The target was a 2Fe-2S iron-sulfur cluster binding domain-containing protein from Eubacteriales.

Target sequence: MNDYRITDGATGEAFLCHSDENLLAAMRRSGKGPIKTGCFGGGCGVCKVRISDGRYHVFKKMSRAHISPEEEEQSIVLACCVKPLSNITLIKA

Starting nanobody, numbered sequentially along the chain: QVQLQESGGGLVQAGGSLRLSCAASGRTDDDYIYGWFRQAPGKEREFVAAIRWSTGFTKYVDSVKGRFTISRDNSKNTVYLEMNSLKPEDTAVYYCGALEGVTSRPTQESAYDYWGQGTQVTVSS

Nothing here was measured experimentally; all structures and binding effects were computational predictions.

The first round changed the starting nanobody, the initial reference, by D to N at position 31 and D to E at position 113. The predicted effect on binding was neutral. In CDR1, N31 still rested against target H57 but lacked the aspartate's hydrogen bonds to that residue and the V58 backbone. In CDR3, E113 preserved the salt bridge to target R55. Binder R52 lost its bridge to target E72, and the reference stayed unchanged.

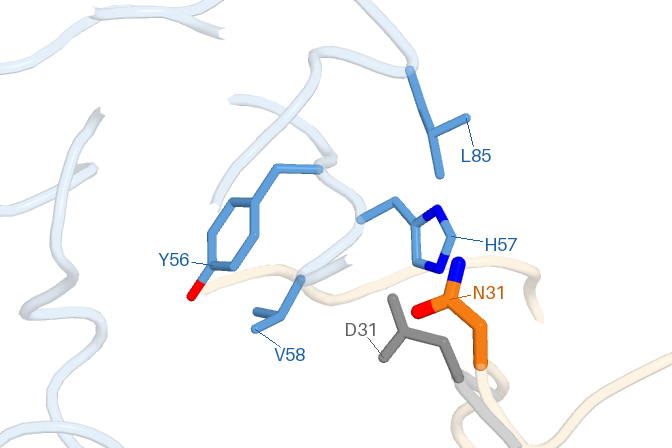
D to N at position 31 near target H57 and V58, with the old side chain gray, the new one orange and target residues blue. The close-ups each come from a single predicted structure, whose polar contacts are dashed; some don't hold up in repeat predictions, and the text doesn't count them.

The binder was next altered by D to S at position 31 and V to W at position 102. Its predicted grip loosened greatly. Binder V102 in CDR3 had lain against target Y56, hydrogen-bonded backbone to backbone. The variant could not be placed reliably, so the cause remained unclear.

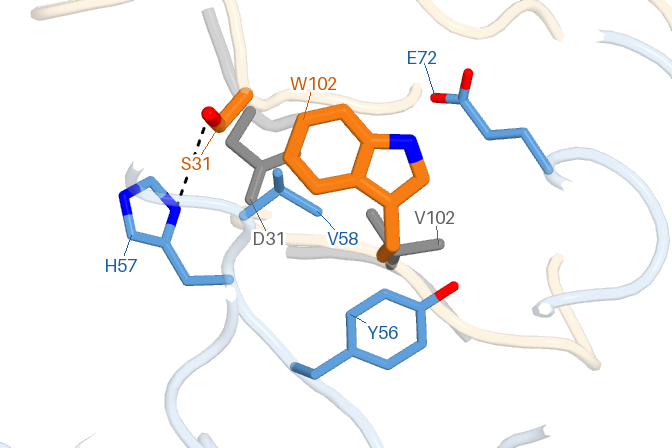
V to W at position 102 and D to S at position 31, with target Y56, H57, V58 and E72.

Combining R to Y at position 52, in CDR2, with V to W at position 102 lowered the predicted affinity. W102 kept the backbone bond and spread across target Y56, V58 and E72, so tryptophan could fit. Binder Y52, however, gave up the salt bridge to E72 without finding a stable partner.

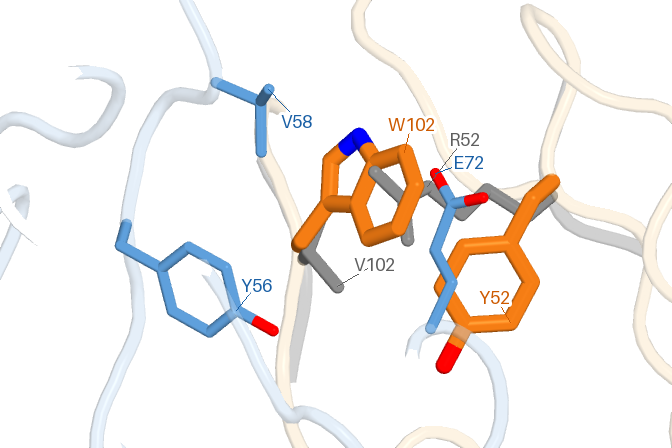
V to W at position 102 and R to Y at position 52, with target Y56, V58 and E72.

Following L to Y at position 99, E to Y at position 100 and T to E at position 103, the target was predicted to be bound far worse than by the reference. All these CDR3 residues had lain by target R55, with E100 bonding to it through the backbone. No dependable complex emerged; the added bulk may have disturbed the loop.

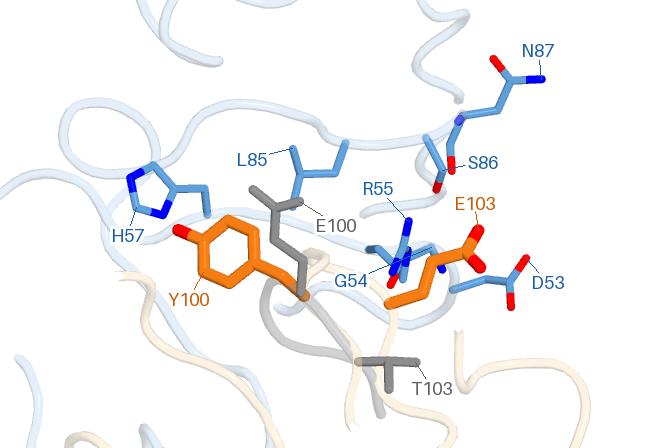
E to Y at position 100 and T to E at position 103, overlaid on the earlier pose near target G54 and R55.

With F to Y at position 57 and S to W at position 104, computed binding deteriorated sharply. Binder F57 in CDR2 had covered the helical target residues P69, E72 and E73, while S104 in CDR3 had hydrogen-bonded to the target S52 backbone. Crowding was plausible, but the variant's placement was too uncertain to tell.

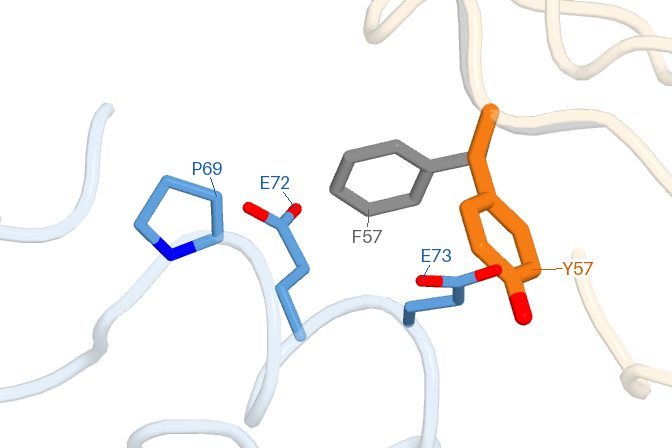
F to Y at position 57, overlaid on the earlier pose beside target P69, E72 and E73.

The round with D to E at position 29 and D to Y at position 31 was predicted to be unfavorable. E29, like its predecessor, only grazed target H57. Y31 leaned on target V58 in place of the aspartate's hydrogen bonds, and binder R52 traded its salt bridge for a bond to the target E72 backbone.

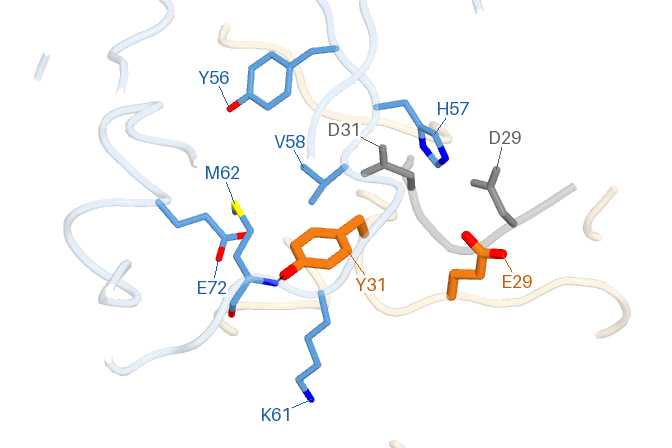
D to Y at position 31 and D to E at position 29, near target H57 and V58.

The binder then received D to G at position 29, D to I at position 31 and T to R at position 58. Its modelled hold weakened greatly. Positions 29 and 58 had been peripheral, whereas isoleucine could not reproduce the side-chain hydrogen bonding of D31. Without a credible complex, no mutation could be singled out.

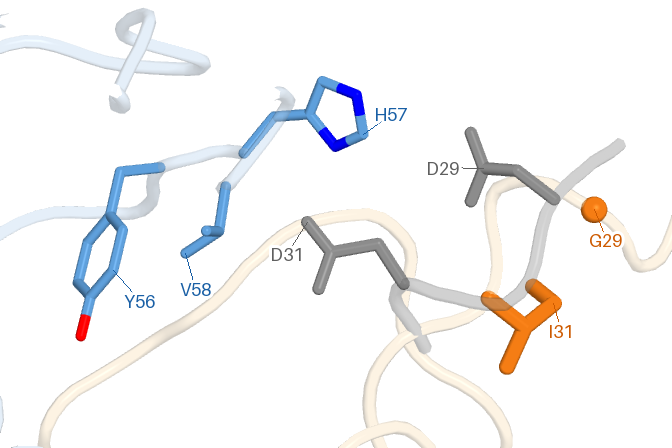
D to I at position 31 and D to G at position 29, overlaid on the earlier pose near target H57 and V58.

Pairing D to N at position 31 with R to K at position 105 raised the predicted affinity, and this variant became the reference. This time N31 kept the hydrogen bonds to target H57 and the V58 backbone, while K105 in CDR3 maintained the salt bridge to target D53. Binder D29 gained a hydrogen bond to H57, and L99 settled against target R55. Conservative exchanges may thus have refined the surrounding fit.

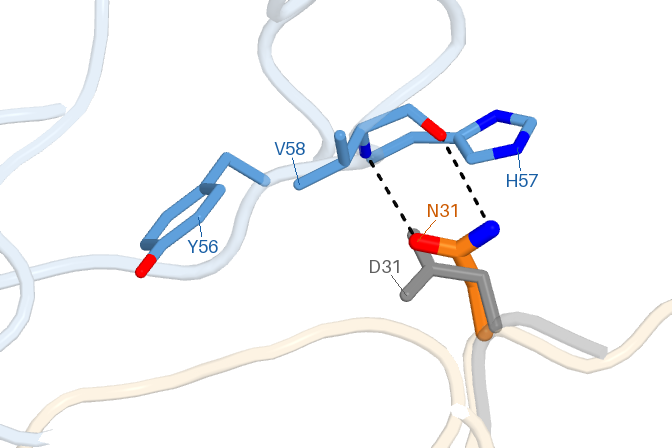
D to N at position 31, with target Y56, H57 and V58.

After R to I at position 52, S to P at position 104 and A to E at position 111, the target was predicted to be bound better still, and all were carried forward. P104 replaced the serine's hydrogen bond with contact against target I51 and S52, and its ring may have stiffened CDR3. Binder I52 lost the arginine's bond to the target E72 backbone, and E111 merely brushed target R55. The gain came although D29 and N31 lost their bonds to target H57 and V58, respectively.

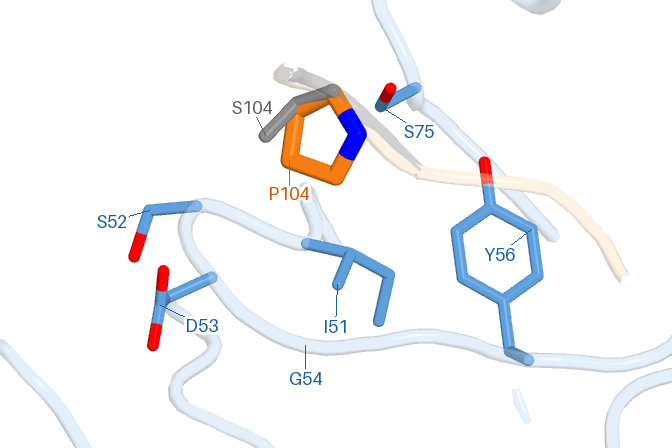
S to P at position 104, near target I51, S52 and D53.

For T to K at position 55 with K to H at position 105, computed binding held steady, and the reference was retained. H105 replaced the salt bridge by nestling against target D53 and hydrogen-bonding to it and the S52 backbone. Binder K55 in CDR2 brought positive charge near target R64, possibly offsetting any benefit.

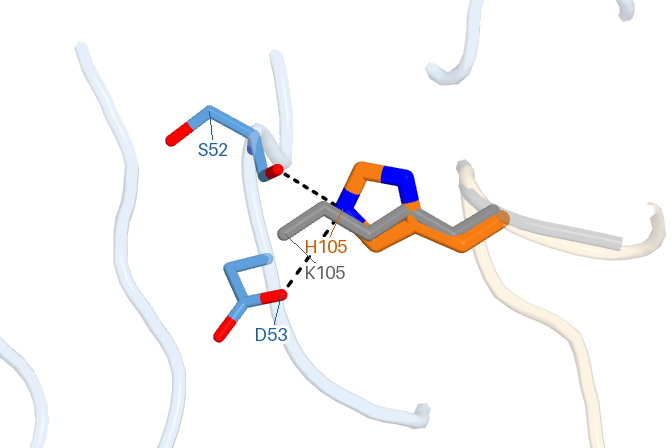
K to H at position 105, with target S52 and D53.

The combination of T to R at position 55 and P to S at position 104 was predicted to be strongly unfavorable. The new arginine formed a salt bridge with target E72 but also approached the like-charged R64. Binder S104 recovered its hydrogen bond while surrendering the proline's fit against target I51 and S52. Repulsion, a looser loop or both could have been responsible.

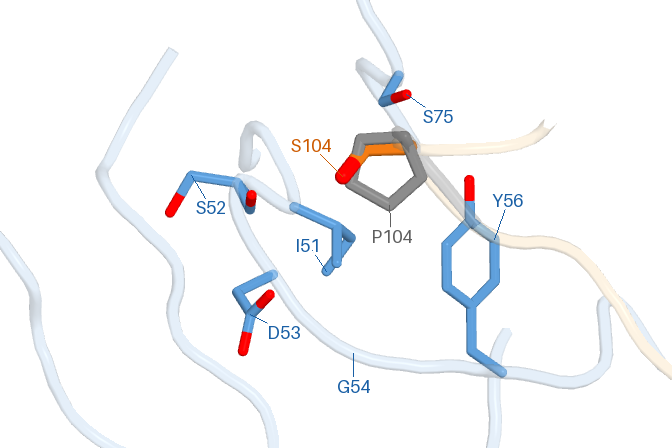
P to S at position 104, near target I51, S52 and D53.

The next mutations were T to S at position 55 and F to V at position 57. The predicted grip tightened, making this variant the reference. Binder S55 hydrogen-bonded to target E72, which threonine had scarcely reached, and V57 still covered target P69, E72 and E73. Binder I52 now met E72, K59 formed a salt bridge with E73, and P104 reached target D53. Smaller side chains may have let CDR2 sit closer to the helix.

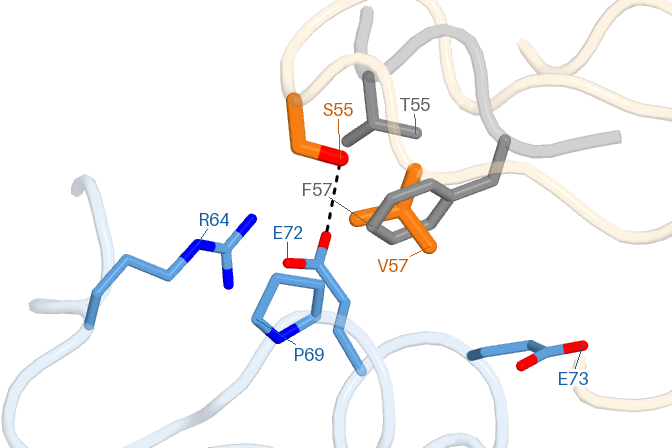
F to V at position 57 and T to S at position 55, with target R64, P69, E72 and E73.

Introducing N to F at position 31 and G to W at position 101 lowered the predicted affinity sharply. Binder N31 had rested on target H57, and G101 in CDR3 had skirted target Y56 and L85. Large rings may not have fitted there, although no reliable arrangement emerged to show it.

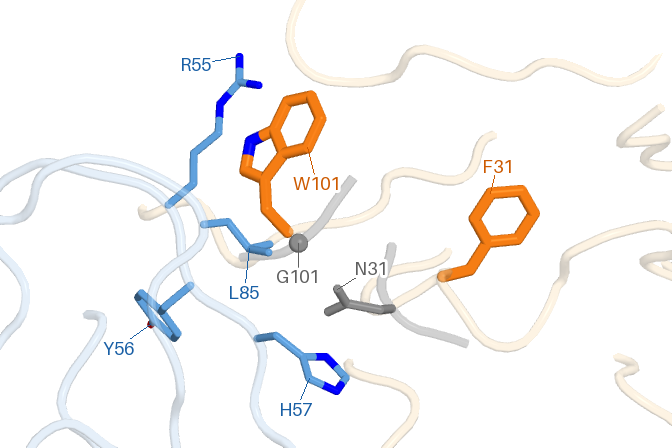
G to W at position 101 and N to F at position 31, near target Y56, H57 and L85.

Following N to Y at position 31 and S to G at position 55, predicted binding was far worse than for the reference. Y31 still touched target H57, but glycine had no hydroxyl to offer target E72. Binder I52 also left E72, K59 lost its bridge to E73, and L99 withdrew from target R55, suggesting a wider loosening.

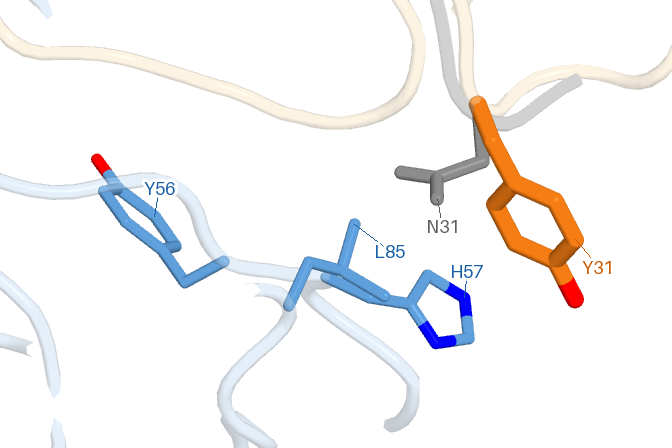
N to Y at position 31, with target Y56, H57 and L85.

With N to L at position 31, V to M at position 102 and E to Y at position 111, modelled binding deteriorated greatly. L31 lost hold of target H57, while M102 preserved the contacts with target Y56. In the reference, E111 had by now formed a salt bridge and backbone bond with target R55; Y111 instead lay against G54 and R55 and hydrogen-bonded to D53. New contacts from binder T103 and K105 apparently could not compensate, and CDR2 lost part of its hold on target P69 and E72.

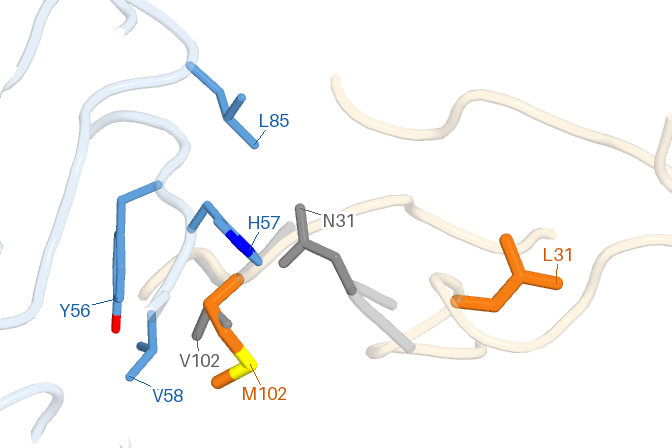
V to M at position 102 and N to L at position 31, near target Y56 and H57.

Changing I to E at position 52, S to P at position 55 and K to D at position 59 was predicted to be strongly unfavorable. None of the new residues engaged the target steadily, and binder V57 slipped off target P69 and E72. Carboxylates facing target E72 and E73 probably repelled them, while proline removed the serine's hydrogen bond.

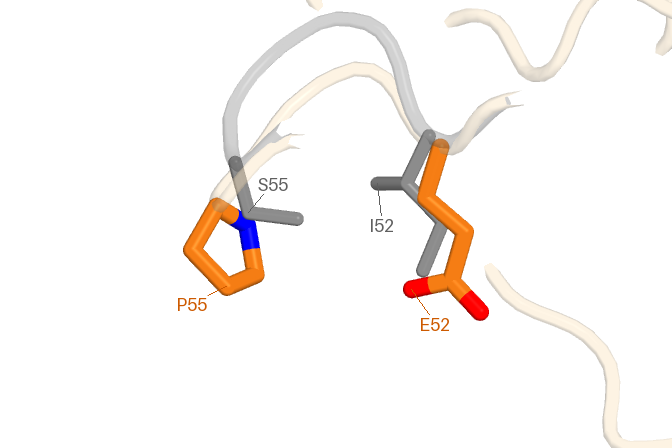
S to P at position 55 and I to E at position 52, with the old binder laid onto the new pose and no target residue near enough to draw.

The best design came from the twelfth round. It carried N31, I52, S55, V57, P104, K105 and E111, and was predicted to bind far better than the starting nanobody, with a confidently modelled interface.

Final sequence: QVQLQESGGGLVQAGGSLRLSCAASGRTDDNYIYGWFRQAPGKEREFVAAIIWSSGVTKYVDSVKGRFTISRDNSKNTVYLEMNSLKPEDTAVYYCGALEGVTPKPTQESEYDYWGQGTQVTVSS

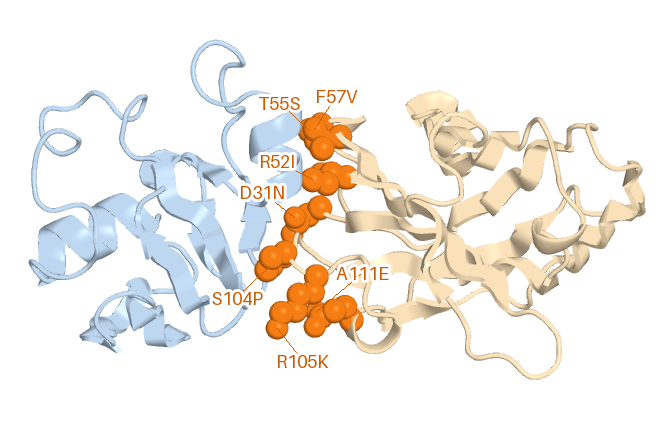
The final complex, with the target pale blue, the binder pale orange and side chains differing from the start as orange spheres.

Because mutations always came in groups, individual preferences remained inferences. Along the target strand, the predictions favored a CDR3 with proline at 104 against target I51 to D53, lysine or possibly histidine at 105 for D53, and acidic residues at 111 and 113 for target R55. Binder L99 and the E100 backbone also held R55, while V102 paired with target Y56 and N31 supplied a compact polar neighbor for target H57.

At the target's P69, E72 and E73, the predictions favored a compact CDR2, with aliphatic residues at 52 and 57, a small hydroxyl at 55 and a positive charge at 59. They argued for avoiding acidic residues opposite these glutamates, positive charge near target R64, hydrophobic or aromatic replacements at binder position 31, and large aromatics at binder positions 99 to 101 and 104.